Reshaping a minibinder for a Chloroflexus inositol-phosphate phosphatase

The target is inositol-phosphate phosphatase from Chloroflexus.

Target sequence: MEIDIALVRAWAQQAGDMLLRSYFNQVSPERKLDKSLVTAADRAIEDWLRAAIHARFPDHGVLGEERDPVGLDREYIWVIDPIDGTSSFVSGLPMWAVSIGILRRGEPQAGVIYLPVLGDCYWAVAGGQAFWNDVPIQVAPPQPPGPNDWIAIPSTFHRAYTIHYPGKVRVLGSVAADCCYVARGQAKAAIIGKAKVWDVAAGWVIVQAAGGVVCPLEGTLPDWMTLLQTIRLPAPVVIGHPQQVTQVCAVVRRIKP

Starting binder sequence: MNEEDKKNFEKMLKETVEDHKKQGVDHLEKAIETLKNSFKVLFGLDESDLDEIVDEVLKEFRS

The two are predicted to dock like this:
Amino acid sequence: MEIDIALVRAWAQQAGDMLLRSYFNQVSPERKLDKSLVTAADRAIEDWLRAAIHARFPDHGVLGEERDPVGLDREYIWVIDPIDGTSSFVSGLPMWAVSIGILRRGEPQAGVIYLPVLGDCYWAVAGGQAFWNDVPIQVAPPQPPGPNDWIAIPSTFHRAYTIHYPGKVRVLGSVAADCCYVARGQAKAAIIGKAKVWDVAAGWVIVQAAGGVVCPLEGTLPDWMTLLQTIRLPAPVVIGHPQQVTQVCAVVRRIKP
Amino acid sequence: MNEEDKKNFEKMLKETVEDHKKQGVDHLEKAIETLKNSFKVLFGLDESDLDEIVDEVLKEFRS
């Protein structure tokens, strides 16, 4: 069955706009967001998305962070992350996203990432182009990095690795946002830690459709059927144009125990 | 703010009912409860206000 990406974009936007307008996002100095309030919002949006998916696609499976998976043996499996970048969300930082990925027969098929604070929607269907809103996008071209080029890295990368990148490094605070800025060619590459499948499912499609690859820092990646069972990537990955990924891998070293 | 949130709930509820025309009654009831809970958690709306809106929307679809 064909995926109507416009419907998925609408759902991501509705979910993100609800989160943006909610009292959880209107933090004052006298009132702190805490993990229990963010968890409740995350659950509410996941439940809403699951209901929307079930109404239109009762035969599809769903995997998300907050509820038990449904139908992981189905042809279509939705892999959802209602709030990617919960630390950013709690901290009042703008880089958090709604992420909706779709697998077909164990392969990434479609992805939508909506960044509500920025009002940006990134999306792709496998075999097609990647888009930022309605503008086609591509990963950065294969040129050596200059001093003003930048890559995104995880906030805790420094605990396990050193990096001698000749340009700048940035921490965006959202795996979904890392994927979006790589796919748009703004970040030359990104390093993503040992993320969970719902952090990367949508971004995987978008990065690939933008001409990028997803490569592990070490070892090999298992197929998506295996990832749906194990949940967490076995190693950090680097995303971007293949030549940019190669350049980043050459300058990253694991800190010896 | 409260009135805008109620209008948004009503709009999304009408879309939910329309999407479930081809589904069974149990699916619609579950979808309505999920939407009510989302608005209670996210916007702090009273369940009685939400129930009033649900009743009015369902009356329109039955007439």

Every structure and every effect on binding described here comes from computation, not from an experiment.

Trial 1. With M12N, would the binder hold the target more firmly? Prediction: No, far less firmly than the starting design. M12, in the binder's first helix, rests against the target's M18 and W48. Asparagine is shorter and polar, so it is probably a poor partner for these large, greasy side chains. The variant cannot be placed on the target with confidence, which leaves its contacts unknown. The starting design remains the running best.

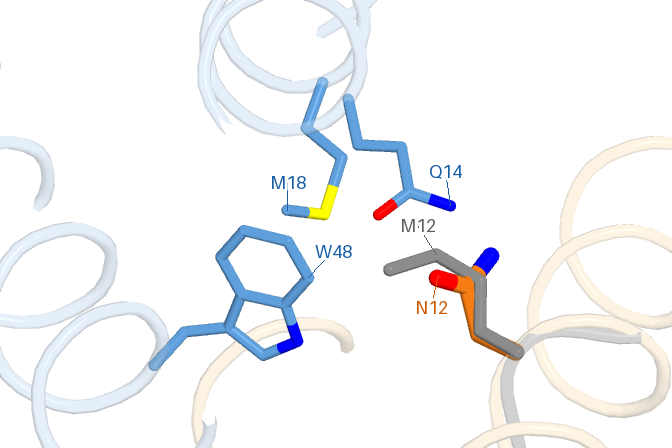
M12N, laid onto the earlier design's pose, with the old side chain in gray, the new one in orange and target residues Q14, M18 and W48 in blue. The close-ups each come from a single predicted structure, whose polar contacts are dashed; the text goes by what most predictions agree on, which may be fewer bonds.

Trial 2. Consider L42S/F43N. Does it raise, lower or preserve binding? Prediction: It lowers it sharply. Both positions lie in the binder's second helix, where L42 nestles among the target's M18, S22, F24, A41 and I45, and F43 meets the target's M18, R21 and S22. Small polar replacements presumably strip away much of this hydrophobic cover. No reliable bound structure emerges, and the two effects cannot be separated. Neither substitution is kept.

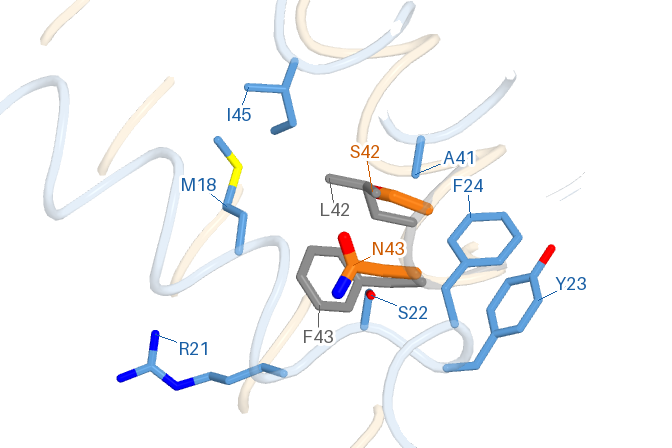
L42S/F43N, overlaid on the earlier pose, with target residues including M18, R21, S22, F24, A41 and I45.

Trial 3. Plainly put, does L42M help or harm binding? Prediction: It harms it badly. Methionine is hydrophobic too, but it trades leucine's compact branch for a longer, more flexible chain. The variant has no convincing position on the target, which suggests that the patch around the target's M18, A41 and I45 is particular about shape as well as greasiness. The binder keeps L42.

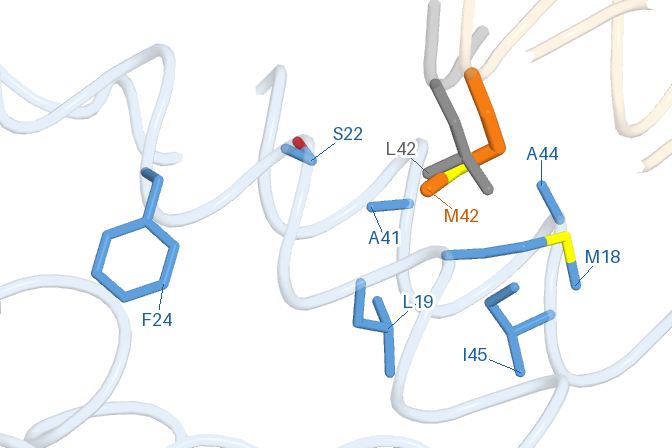
L42M among target residues M18, L19, S22, F24, A41, A44 and I45.

Trial 4. Would T34Y/L42M help or hurt the interaction? Prediction: It would hurt a great deal. T34, in the binder's second helix, lies against the target's D47 and W48, and tyrosine puts a much larger ring in its place. The modelled complex is too uncertain to show where that ring goes. Since L42M is already very damaging alone, this pair says little about Y34. The running best is unchanged.

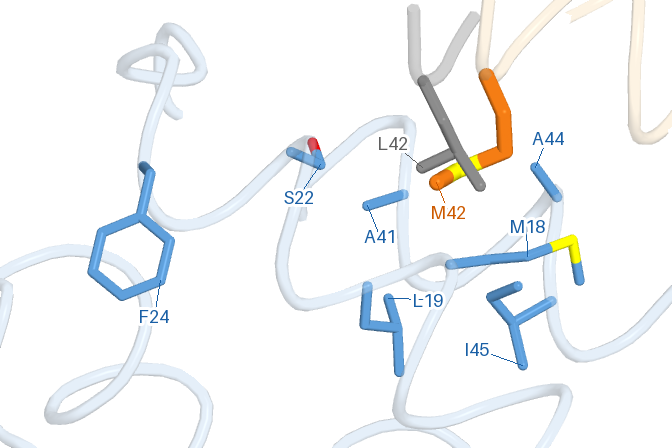
The L42M substitution of this pair, with target residues M18, L19, S22, F24, A41, A44 and I45.

Trial 5. If the binder carried S38R/F43Q, would its binding get stronger? Prediction: No, it would weaken greatly. In the binder's second helix, S38 hydrogen-bonds to the backbone of the target's A44, a close approach that may leave no room for arginine. Glutamine, meanwhile, replaces an aromatic ring beside the target's M18, R21 and S22 with a polar amide. Either could be responsible, and there is no trustworthy structure to decide between them. Both are dropped.

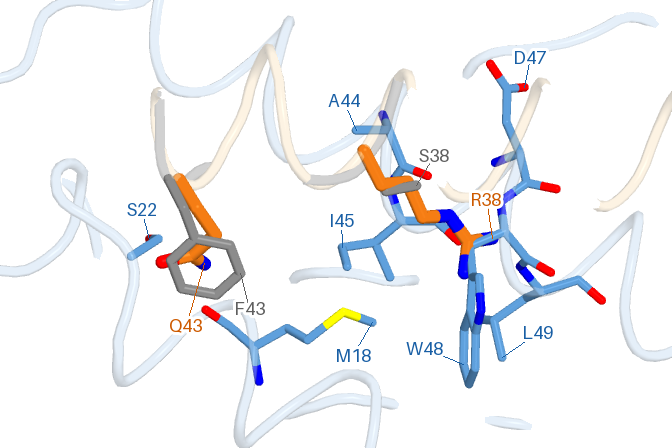
S38R/F43Q, overlaid on the earlier pose, with target residues including M18, S22, A44, I45, D47 and W48.

Trial 6. Can L42S/G44V go in without a loss of binding? Prediction: No, binding likely drops steeply. Serine again removes the leucine that reaches the target's M18, A41 and I45. The binder's G44 sits in a loop and only grazes the target's Y23, but valine could restrict a backbone turn that glycine allows. With the variant's placement unresolved, neither explanation can be confirmed. The starting design stays on as the running best.

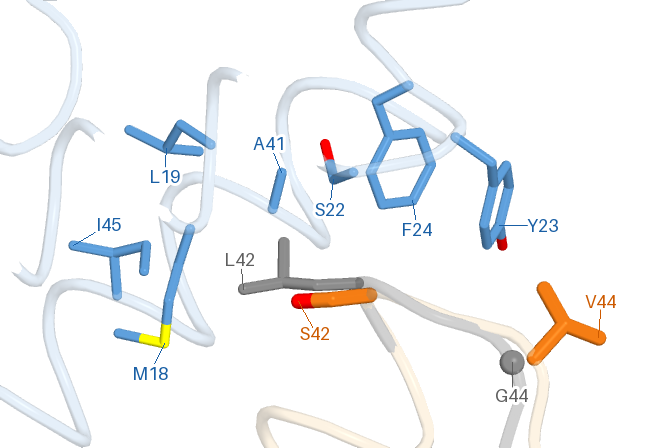
L42S/G44V, overlaid on the earlier pose, with target residues including M18, S22, Y23, F24, A41 and I45.

Trial 7. With N8W, would the binder grip the target more firmly? Prediction: Yes, more firmly. N8, in the binder's first helix, has no lasting contact with the target, whereas tryptophan lies across the target's D17, M18 and R21. Its broad ring probably helps by covering the methionine and the carbon-rich stems of the charged residues. Elsewhere, binder H27 gains contact with target A55 and binder L35 with target W48, while binder Q23 loses its hydrogen bond to the A55 backbone. N8W is carried forward in the new running best.

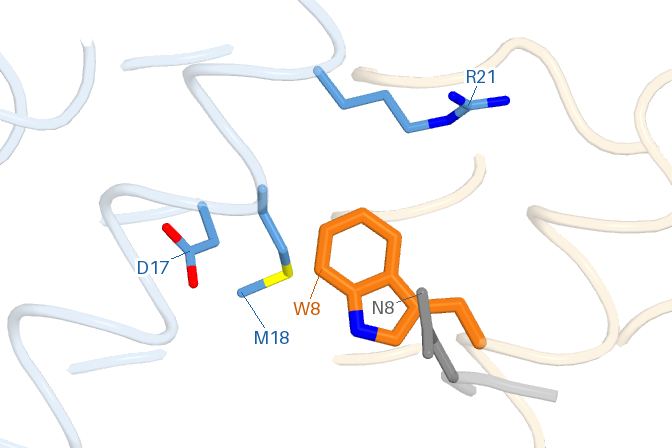
N8W beside target residues D17, M18 and R21.

Trial 8. Consider K30A/F39V. Does binding rise, fall or hold? Prediction: It falls a long way. Both positions are in the binder's second helix. K30 only brushes the target's A51, while F39 presses against the target's M18. Valine has less reach than phenylalanine and is less comfortable in a helix, making it a plausible culprit. However, it is not tested alone, and the variant yields no dependable complex. The pair is set aside.

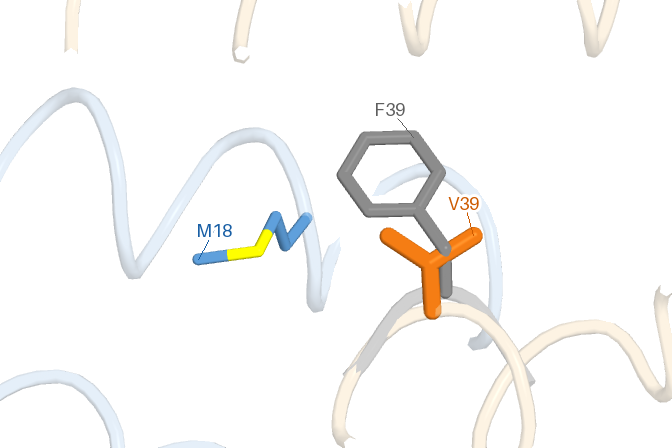
The F39V substitution with target residue M18.

Trial 9. Does W8N/Q23D help or harm binding? Prediction: It harms it severely. In the binder's first helix, W8N gives up the ring that covers the target's D17, M18 and R21, and Q23D shortens and charges a side chain that touches the target's R56. An acid near an arginine might look attractive, yet no credible bound arrangement appears. The variant amounts to the starting design plus Q23D, so aspartate may well add a cost beyond the missing tryptophan. The running best keeps W8 and Q23.

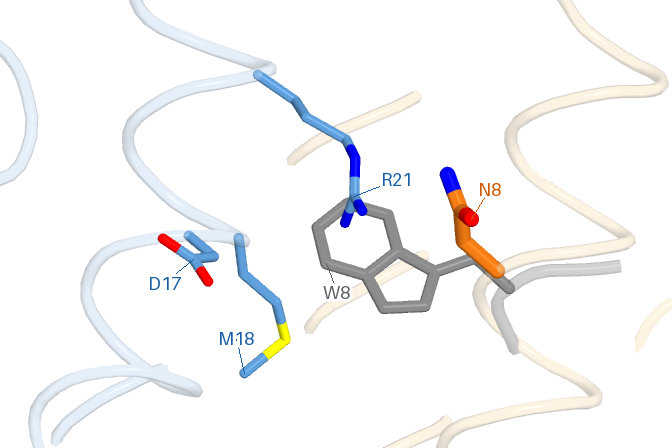
The W8N substitution with target residues D17, M18 and R21.

Trial 10. Would W8M/T34A help or hurt the interaction? Prediction: It would hurt. Methionine at binder position 8 still reaches the target's D17, M18 and R21, though it offers a narrower surface than tryptophan. The binder's T34 touches the target's D47, W48 and A51 in the running best, and alanine retains only W48. Thinner packing at either site could explain the decline, so neither substitution can be blamed alone. Neither is kept.

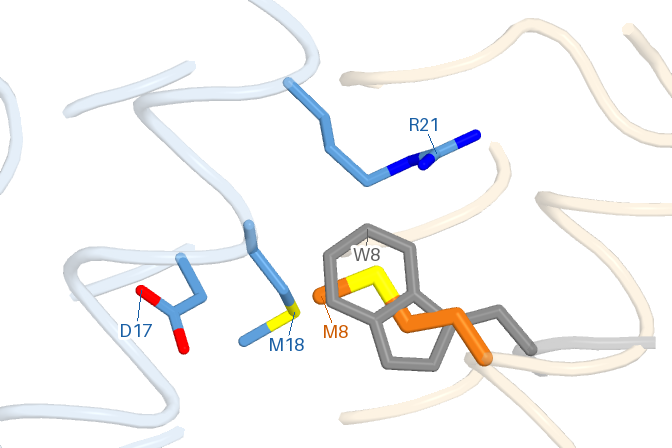
The W8M substitution with target residues D17, M18 and R21.

Trial 11. If the binder carried K30V/T34N, would it bind more strongly? Prediction: No, much more weakly. Valine replaces a binder lysine that skims the target's A51, and asparagine removes the threonine methyl group from a position facing the target's D47, W48 and A51. Both new residues are also rather poor helix formers, which might unsettle the second helix. The variant's docking is too doubtful to test these ideas, and the running best stands.

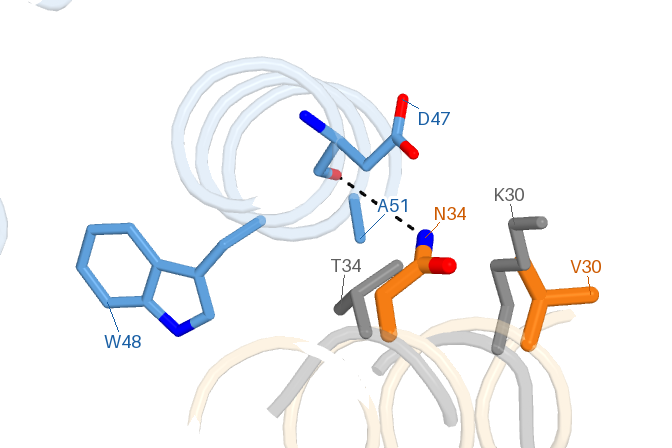
K30V/T34N with target residues D47, W48 and A51.

Trial 12. Can H20A/Q23N go in without a loss of binding? Prediction: Yes, binding should improve. In the binder's first helix, alanine gives up H20's contact with the target's A55, while asparagine stays against the target's R56, as glutamine does. These contacts do not explain the gain. Alanine's preference for helices may contribute, or the shorter neutral amide may fit better, but neither is isolated. Both substitutions join N8W in the running best.

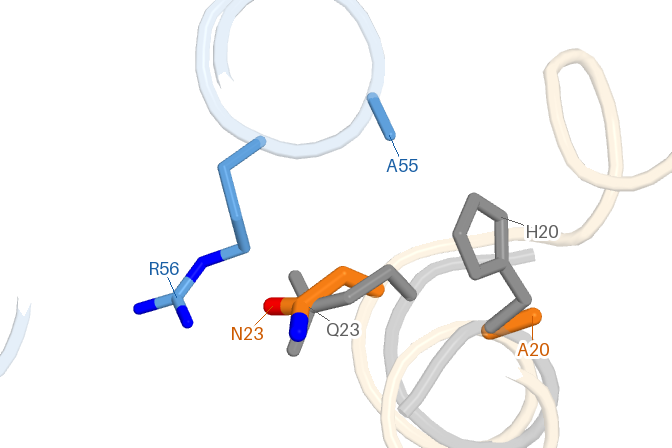
H20A/Q23N with target residues A55 and R56.

Trial 13. With E4L/F43M, would the binder hold on more firmly? Prediction: Yes, more firmly. E4, early in the binder's first helix, forms a salt bridge with the target's R21, while leucine there makes no consistent contact. In the second helix, methionine keeps F43's contacts with the target's M18 and R21 but not S22, and the backbone of binder L42 loses a hydrogen bond to S22. These losses do not account for an improvement. Flexible methionine might settle better against the surface, though neither substitution can take the credit alone. Both are carried forward.

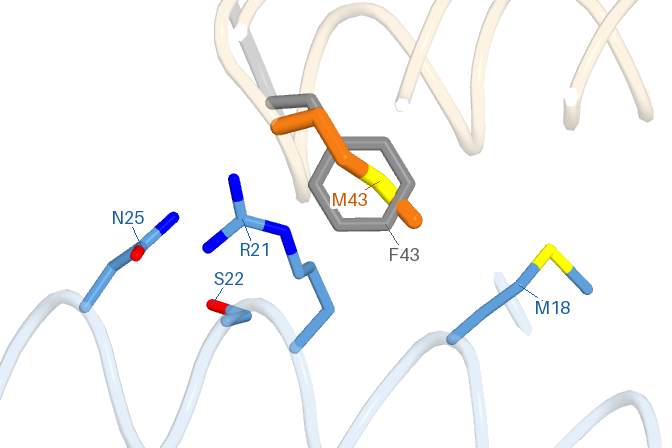
The F43M substitution with target residues M18, R21, S22 and N25.

Trial 14. Consider M12L/T34Y. Does it raise, lower or preserve binding? Prediction: It lowers it. Leucine at binder position 12 still meets the target's Q14 and W48 but misses M18. Tyrosine at position 34, despite its size, keeps only the target's D47 and loses W48 and A51. Binder W8 leaves target R21 to touch and hydrogen-bond with target Q14, and binder D19 gains target A55. Binder E15 loses its hydrogen bond to Q14, and binder N23 parts from target R56. Such scattered changes suggest that the binder shifts to accommodate one or both substitutions. The pair is dropped.

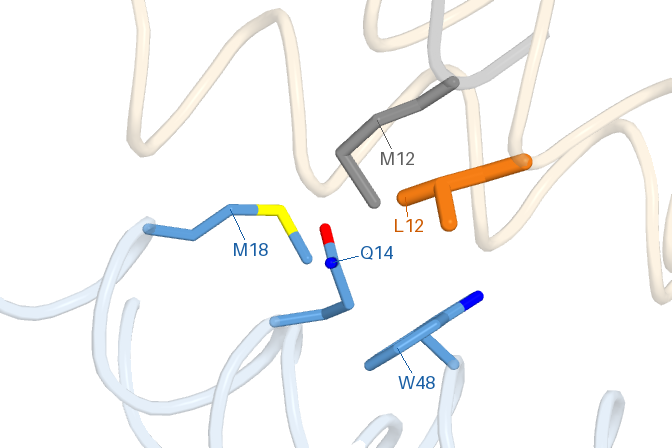
The M12L substitution with target residues Q14, M18 and W48.

Trial 15. Plainly put, does H27V help or harm binding? Prediction: It harms it. H27, in the loop between the binder's first two helices, leans on the target's H54 and A55. Valine reaches only A55, suggesting that the longer, flat histidine better spans this spot. Binder E15 also loses its hydrogen bond to target Q14, binder N23 trades target R56 for a hydrogen bond to the A55 backbone, and binder M1 picks up target R21. The running best keeps H27.

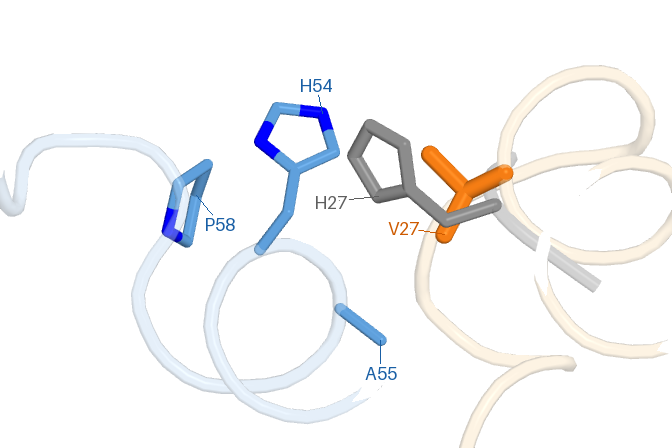
H27V with target residues H54, A55 and P58.

The best design overall comes from trial 13. It carries E4L/N8W/H20A/Q23N/F43M, has a confidently modelled interface and is predicted to bind far better than the starting design.

Final binder sequence: MNELDKKWFEKMLKETVEDAKKNGVDHLEKAIETLKNSFKVLMGLDESDLDEIVDEVLKEFRS

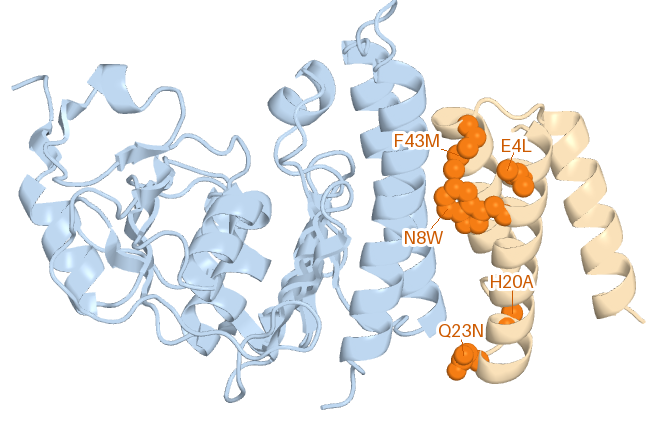
The whole final complex, with the target in pale blue, the binder in pale orange and the side chains that differ from the start as orange spheres.

What does this target want from a binder? The predictions favor well-fitted hydrophobic cover around the target's M18 and W48. On the binder, that means a broad tryptophan at position 8, a long methionine at 12 and a branched leucine at 42, each supported by a single substitution. The binder's L35, F39, V41 and M43 extend this surface, while compact T34 and S38 sit against the target helix that carries A44 and W48. The evidence for these comes only from modelled contacts or paired substitutions.

Around that core, the predictions favor histidine at binder position 27, and alanine at 20 together with a neutral asparagine at 23. The final model also has salt bridges from binder D5 to target R21 and from binder D19 to target R56, plus a hydrogen bond from binder E15 to target Q14, although no trial varies those binder residues.

The predictions argue most directly against asparagine at binder position 12, methionine at 42 and valine at 27. They also disfavor combinations that put polar residues at 42 or 43, arginine at 38, valine at 39 or aspartate at 23, as well as every pair tried that replaces T34.